Researcher: The target is a DUF6455 domain-containing protein from Yoonia sediminilitoris: MKPMGEPRKHYWQVLKMANATGTPLQAAFEDGDLGSADFADLITKCQRCPQPEKCSVILDRVRKLPDTPDFCPNRETYARLRRQA

The starting binder is an antibody Fv: VH: DVQLQESGPSLVKPSQTLSLTCSVTGDSISSRHWSWIRKFPGNRLEYMGYVSYSGDAFYNPSLKSRISITRDTSKNQYYLDLNSVTTEDTATYYCANNAFFYWGQGTLVTVSA VL: DIVLTQSPATLSVTPGNSVSLSCRASQSVAFFFHWYQQKSHESPRLLIKAATKLFSGIPSRFSGSGSGTDFTLSINSVETEDFGMYFCQQLIMPPTTFGGGTKLEIK

Computed backbone of the complex, before any changes:
Amino acid sequence: MKPMGEPRKHYWQVLKMANATGTPLQAAFEDGDLGSADFADLITKCQRCPQPEKCSVILDRVRKLPDTPDFCPNRETYARLRRQA
Amino acid sequence: DVQLQESGPSLVKPSQTLSLTCSVTGDSISSRHWSWIRKFPGNRLEYMGYVSYSGDAFYNPSLKSRISITRDTSKNQYYLDLNSVTTEDTATYYCANNAFFYWGQGTLVTVSA
Amino acid sequence: DIVLTQSPATLSVTPGNSVSLSCRASQSVAFFFHWYQQKSHESPRLLIKAATKLFSGIPSRFSGSGSGTDFTLSINSVETEDFGMYFCQQLIMPPTTFGGGTKLEIK
């Protein structure tokens, strides 16, 4: 079992990835489409990321991505939230 | 409108399992996460955990291995089981939707010999 | 866990006056933050979602401000039905946590 990453680091990673991919987390939260449990799930999946160092490098170097990287365990959730917006 | 309603016994003996049901109308439980919260005497609220849209669960570490949250999508219900209760588990138990926009009415469970 | 500290614990007010209730988080929760009212024998009632957004059906005398770590619930011209408990909640870091509450009571 892989060790889980720190929760504080991973909520920043979730926010950065959402911003980089144009995923509207704030609007979804305000509308009730993203609740506390959904955000907890995003963080938990991010803690189990197979490539957390690669994710950090990408997010430190670019501000915008055309889509969520394939390795990201949250990629389908981000895509769904973008479609719903 | 989403409506949630808790049901179950109001009195449980120490060492037994506290078992509650949340009945949901106005939304399908298979499309969202659903939560349990409790309020102790003295007005302290504690988040207990959730069951996900896929049937997986998350539990507050404060409850460790005593808690189980499950669901039955055919009945549109989800459940709380809290094992090995003590008088410190006396509380009003609430179910709530994913966004915490909608809460059940709450059910007081007293743990007493 | 993120600790939410509400102050004051009790606030006495004469109806018609305005009040502010404070909630401070032990670390930033951004806008993932709700305010609730709870009267005796009732379930929590969401007042303010996402720190500043008035929930549907809530009177406009309620408002929320702040972000990050410092949050304020304001009630302009308190009415008699406003007395009760008020709780804050952070929703960014699992497990979601609640403040200890502020009791709003008649002076």

Where do they meet?

Modeller: The site covers the target's helical Tyr11, Leu15 and Leu25 to Asp31, a loop from Gly32 to Gly35, and a helical stretch from Ser36 to Asp41. Numbering is sequential along each chain. Binder residues carry VH or VL, and the rest are the target's. All structures and binding effects here are a model's informed guesses, not measurements.

Researcher: VL Pro94, in CDR-L3, rests against Ala40. How is binding affected by VL P94I?

Modeller: Positively, by the prediction, so this becomes the running best. Isoleucine keeps Ala40 and also reaches Ser36. Its branched, nonpolar side chain probably covers these small helical residues more fully.

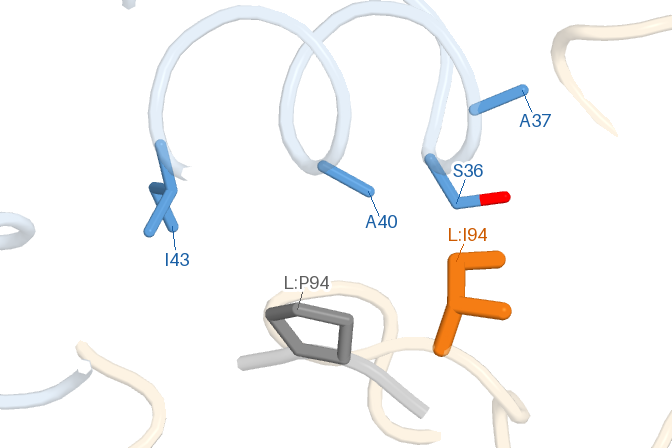
VL P94I beside Ser36, Ala37, Ala40 and Ile43, with the old side chain gray, the new one orange and the target's residues blue. The close-ups each come from a single predicted structure, whose polar contacts are dashed; the description keeps to bonds found in a majority of the models.

Researcher: VL Phe31 in CDR-L1 lies against Gln26 and Phe29, and VL Ala50 in CDR-L2 against Phe29 and Glu30. Is VL F31R/A50L favourable?

Modeller: No, it is predicted to be very unfavourable and is dropped. The model cannot place the binder reliably, so there are no contacts to interpret. Added charge or bulk beside Phe29 could be responsible.

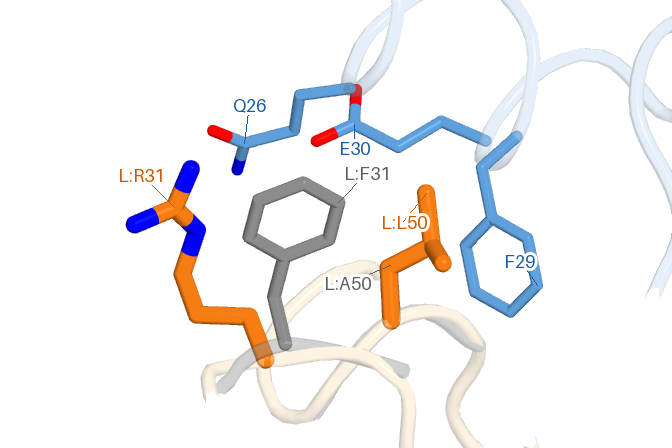
VL F31R/A50L laid onto the earlier design's pose, near Gln26, Phe29 and Glu30.

Researcher: VH Tyr50 in CDR-H2 touches Ala37, and VH Phe101 in CDR-H3 covers Asp31 and Gly32. How does VH Y50I/F101S fare against the running best?

Modeller: It fares far worse in the prediction and is set aside. No dependable binding arrangement emerges. Two broad rings disappear together, and either may be needed to cover these small target residues.

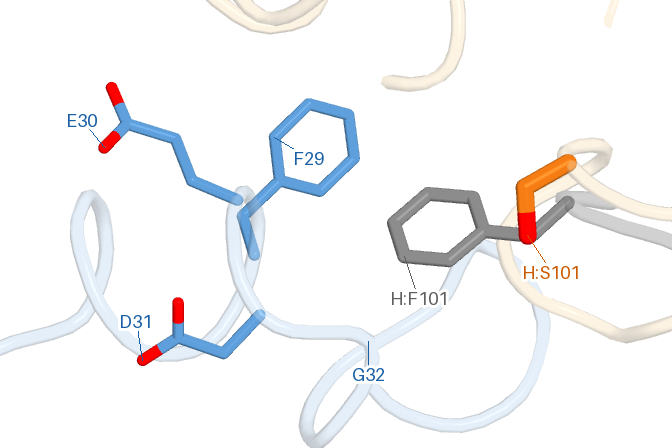
VH F101S with the target's Phe29 to Gly32.

Researcher: VH Asn98 in CDR-H3 hydrogen-bonds to Asp38, while VL Leu91 in CDR-L3 contacts Phe29 and Ser36. Does VH N98K/VL L91Y reduce affinity?

Modeller: Yes, predicted affinity falls sharply, and neither mutation stays. Lysine might look suited to Asp38, but the complex is too uncertain to show any pairing. Both replacements are larger, so crowding is one possibility.

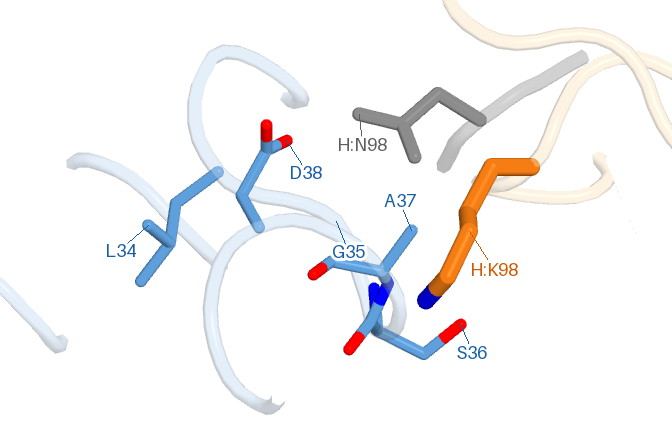
VH N98K laid onto the earlier design's pose, beside Leu34 to Asp38.

Researcher: Consider VH F101I/VL F31L, replacing the rings on Asp31 and Gly32 and on Gln26 and Phe29, respectively. Worth it?

Modeller: Probably not, as binding is predicted to fall steeply. VH Ile101 only grazes Gly32, and VL Leu31 keeps Gln26 but loses Phe29. Hydrophobicity alone seems a poor substitute for a flat ring at one or both positions. The phenylalanines stay.

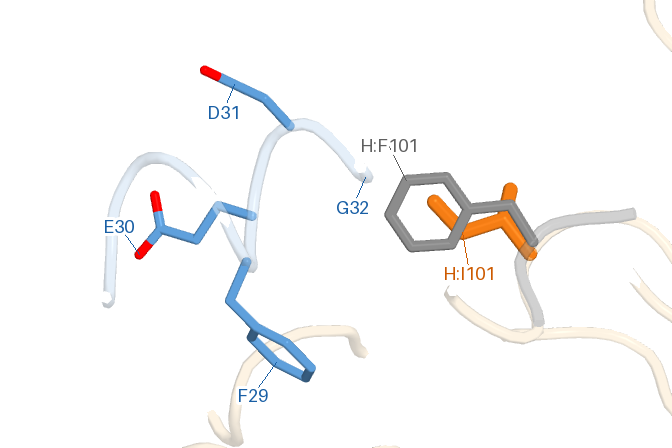
VH F101I near Phe29, Glu30, Asp31 and Gly32.

Researcher: VH Asn98 bonds to Asp38, and VL Ile92 sits against Tyr11 and Phe39. Does VH N98D/VL I92V outperform the running best?

Modeller: Yes, it is predicted to, and both mutations carry forward. VL Val92 keeps both aromatic neighbours. VH Asp98 nestles against Gly35, Ser36 and Ala37, hydrogen-bonding to the Ser36 side chain and the backbone of Ser36, Ala37 and Asp38. A helix's first turn has free backbone NH groups that suit a carboxylate, which may outweigh repulsion from Asp38. The paired change leaves the credit uncertain.

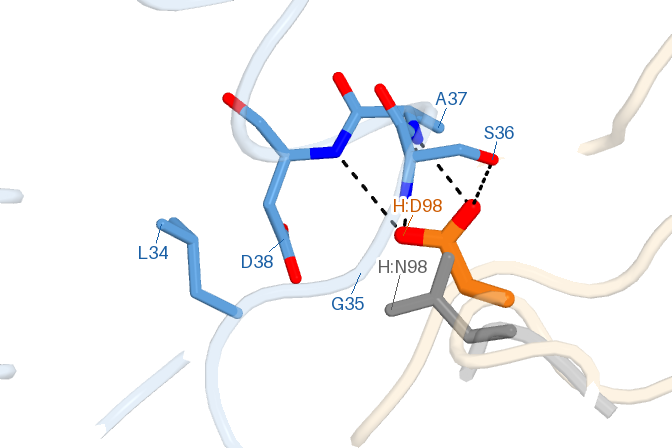
VH N98D with the target's Leu34 to Asp38.

Researcher: VL Ala30 in CDR-L1 just brushes Tyr11, and VL Lys53 in CDR-L2 lies against Glu30. What does VL A30L/K53R do to binding?

Modeller: Very little, according to the prediction, so the running best stands. VL Leu30 skims Tyr11 and Leu15, and VL Arg53 forms a salt bridge with Glu30. That bridge may add little because pairing charges costs them some hydration.

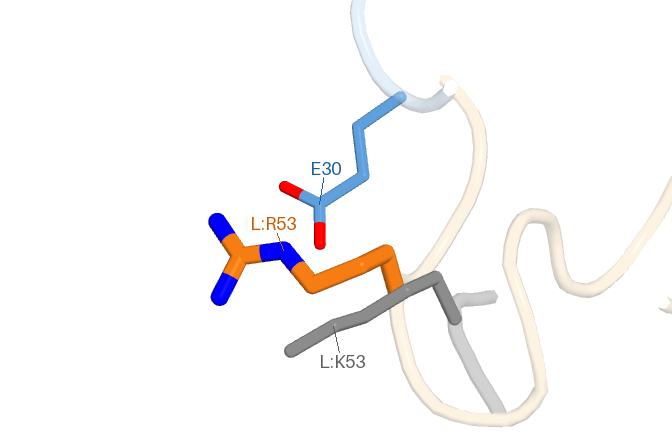
VL K53R beside Glu30.

Researcher: VH Phe100 in CDR-H3 now touches Ser36, and VL Leu91 touches Phe29 and Ser36. Is VH F100L/VL L91I a favourable change?

Modeller: No, the model finds it strongly unfavourable, and it is discarded. VH Leu100 has no lasting hold on the target, while VL Ile91 keeps both partners. Losing the ring may matter, but so may isoleucine's different branching.

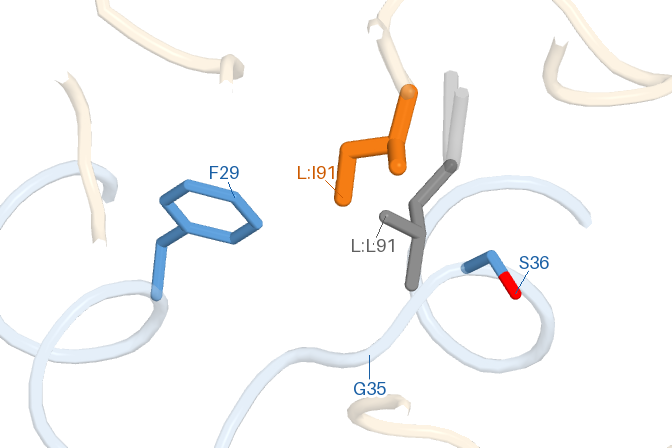
VL L91I with Phe29, Gly35 and Ser36.

Researcher: VH Asp98 bonds along Ser36 to Asp38, close to the latter's negative charge. How does VH D98G compare with the running best?

Modeller: Its predicted binding is worse, so aspartate stays. Glycine removes the repulsion but also the hydrogen bonds, leaving faint contact with Gly35 and Ser36. This lone mutation suggests the network is worth its electrostatic cost.

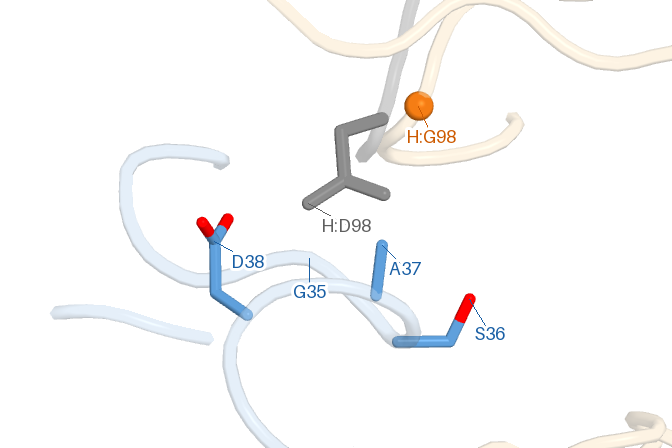
VH D98G beside Gly35, Ser36, Ala37 and Asp38.

Researcher: VL Phe32 in CDR-L1 meets Phe29 and Phe39. The framework's VL Lys49 touches Glu30 and hydrogen-bonds to its backbone. Does VL F32Y/K49Y lower affinity?

Modeller: Yes, computed affinity drops greatly, and the pair is rejected. Both tyrosines keep the same neighbours, but the bond to Glu30's backbone goes, as does VH Phe101's contact with Asp31. That lost bond could explain it, as could a hydroxyl in nonpolar surroundings.

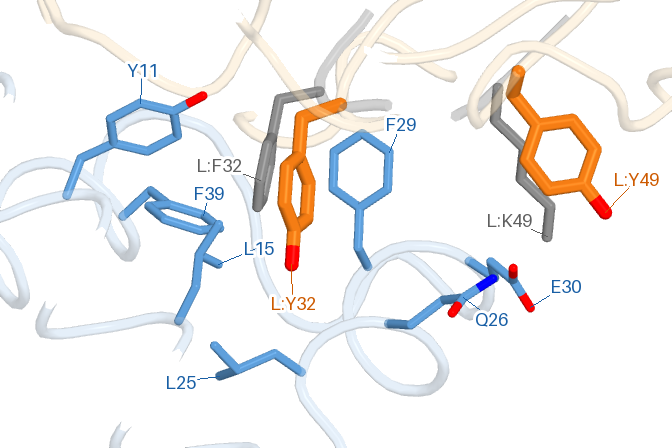
VL F32Y/K49Y among Tyr11, Leu15, Phe29, Glu30 and Phe39.

Researcher: VH Ala99 in CDR-H3 rests on Gly32, and VL Ala30 hardly reaches Tyr11. Is VH A99S/VL A30L worth making?

Modeller: Probably, yes. A gain is predicted, making this the running best. VH Ser99 stays on Gly32, and VL Leu30 now settles against Leu15. That nonpolar contact may help, but the same leucine gave no net gain alongside VL K53R, so it cannot take sole credit.

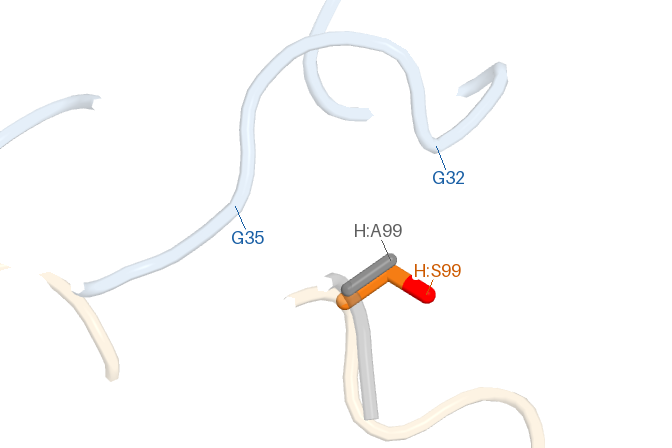
VH A99S near Gly32 and Gly35.

Researcher: VL Ala51 in CDR-L2 has no consistent target contact, and VL Met93 in CDR-L3 now only grazes Met4. Does VL A51G/M93Q beat the running best?

Modeller: Yes, it comes out ahead in the prediction, and both are kept. Neither new residue touches the target consistently, so the contacts don't explain the gain.

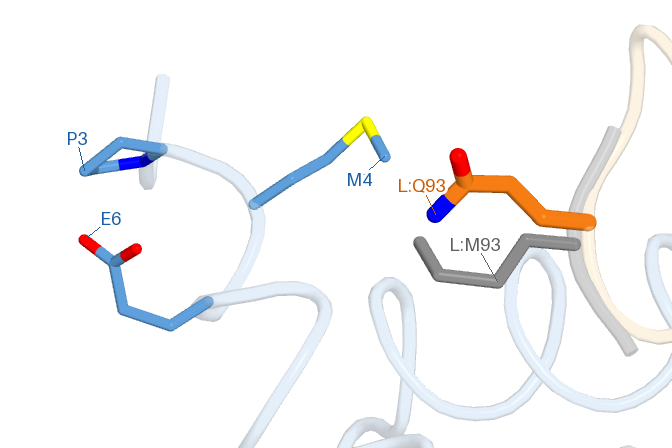
VL M93Q with Pro3, Met4 and Glu6.

Researcher: VH His33 in CDR-H1 touches Ala37 and Asp38, hydrogen-bonding to the latter. VL Phe31 now spans Leu25, Gln26 and Phe29. How does binding respond to VH H33F/VL F31Y?

Modeller: It is predicted to stay about level, so neither is adopted. VH Phe33 extends to Asp41 but gives up the Asp38 bond, and VH Asp98 loses a bond to Ser36. VL Tyr31 keeps Gln26 and Phe29 and bonds to Gln26's backbone, but loses Leu25. Gains and losses may cancel, with both positions still aromatic.

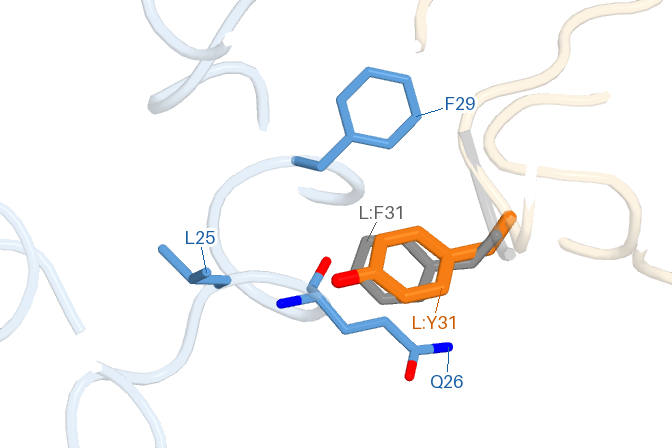
VL F31Y against Leu25, Gln26 and Phe29.

Researcher: VH Asp98 holds the helix start at Ser36 to Asp38, and VL Lys53 touches Glu30. Would VH D98G/VL K53T be favourable?

Modeller: No, the prediction is unfavourable, and the running best remains. VL Thr53 hydrogen-bonds to Glu30 and VL Phe32 picks up Leu34, but VH Gly98 merely brushes Gly35 and VH His33 no longer presses against Asp38. As with glycine alone, the missing network is the likely cost.

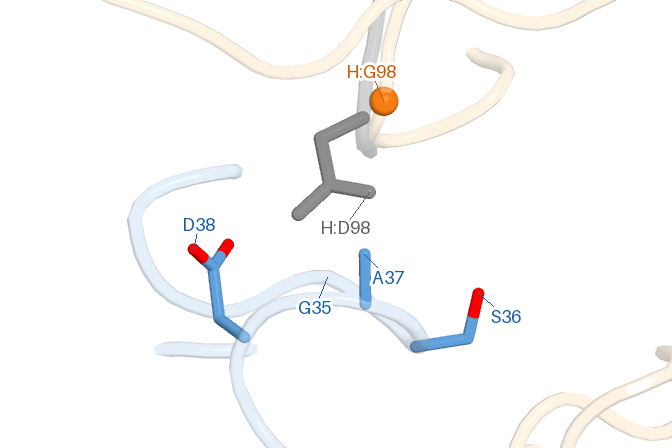
VH D98G with the target's Gly35 to Asp38.

Researcher: VL Phe31 covers Leu25, Gln26 and Phe29, while VL Ala50 meets Phe29 and Glu30. How does VL F31L/A50V fare?

Modeller: Far worse, the model predicts, so it is left behind. VL Val50 keeps its partners, but VL Leu31 slips off the target and VL His34 loses Phe29. VH Arg32 gains backbone bonds to Gly32 and Asp33 and a salt bridge to Asp33, apparently without compensating. Every design lacking a ring at VL position 31 does badly, though always with a second mutation.

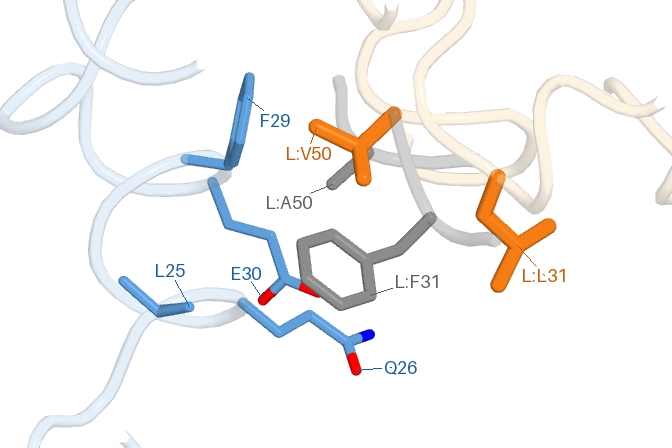
VL F31L/A50V near Leu25, Gln26, Phe29 and Glu30.

Researcher: VL Ile94 now lies across Ser36, Ala37 and Ala40. Does VL I94N weaken binding?

Modeller: Yes, predicted affinity decreases, so isoleucine stays. Asparagine touches only Ala40. VH Asp98 loses bonds to Ser36 and VH His33 loses packing against Asp38, although VH Arg32 gains a bond to Gly32's backbone and VL Phe32 reaches Leu34. Since isoleucine also beats proline, broad nonpolar coverage seems to matter here.

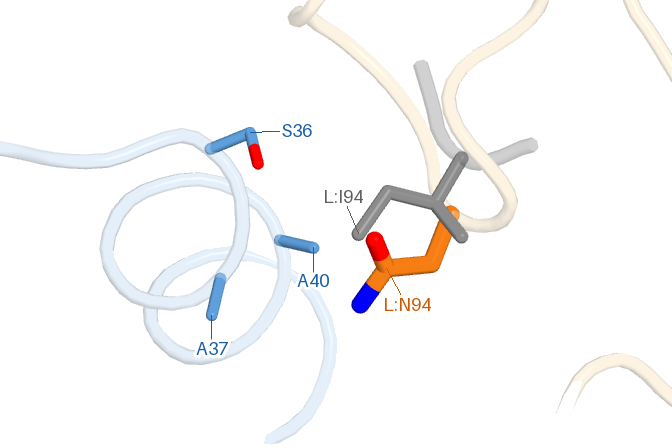
VL I94N beside Ser36, Ala37 and Ala40.

Researcher: Which design is best overall?

Modeller: The one carrying VH N98D/A99S and VL A30L/A51G/I92V/M93Q/P94I. Its interface is confidently modelled, and it is predicted to bind far better than the start.

Its sequence is: VH: DVQLQESGPSLVKPSQTLSLTCSVTGDSISSRHWSWIRKFPGNRLEYMGYVSYSGDAFYNPSLKSRISITRDTSKNQYYLDLNSVTTEDTATYYCANDSFFYWGQGTLVTVSA VL: DIVLTQSPATLSVTPGNSVSLSCRASQSVLFFFHWYQQKSHESPRLLIKAGTKLFSGIPSRFSGSGSGTDFTLSINSVETEDFGMYFCQQLVQIPTTFGGGTKLEIK

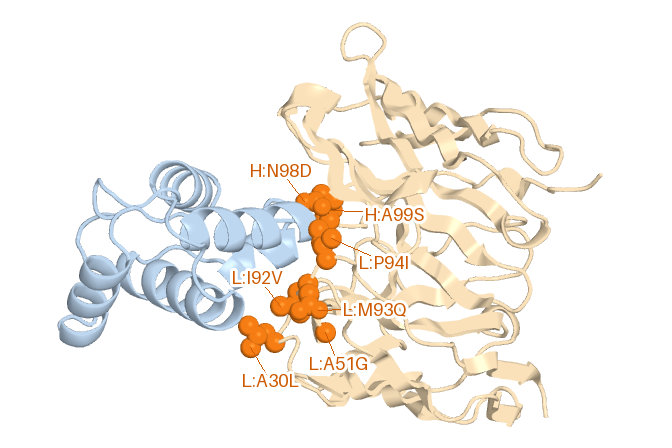
The whole final complex, with the target pale blue, the binder pale orange and side chains that differ from the start as orange spheres.

Researcher: What does this target want from a binder?

Modeller: The predictions favour a short hydrogen-bond acceptor, here VH Asp98, at the start of the Ser36 helix, with branched, nonpolar VL Ile94 across Ser36, Ala37 and Ala40. These two have single-mutation support.

Paired changes suggest keeping Phe29 enclosed by an aromatic at VL position 31, VL Phe32, small VL Ala50 and VL Leu91. They also favour VH Phe101 over Asp31 and Gly32, the rings of VH Tyr50 and VH Phe100, and VL Lys49's bond to Glu30's backbone. VL Leu30 and VL Val92 supply nonpolar contact around Tyr11, Leu15 and Phe39.

The predictions discourage trading those rings for aliphatic or polar side chains, adding bulk beside Phe29, or putting glycine at VH position 98 or asparagine at VL position 94. Although the site is acidic, no design that adds a positive charge or a salt bridge improves predicted binding.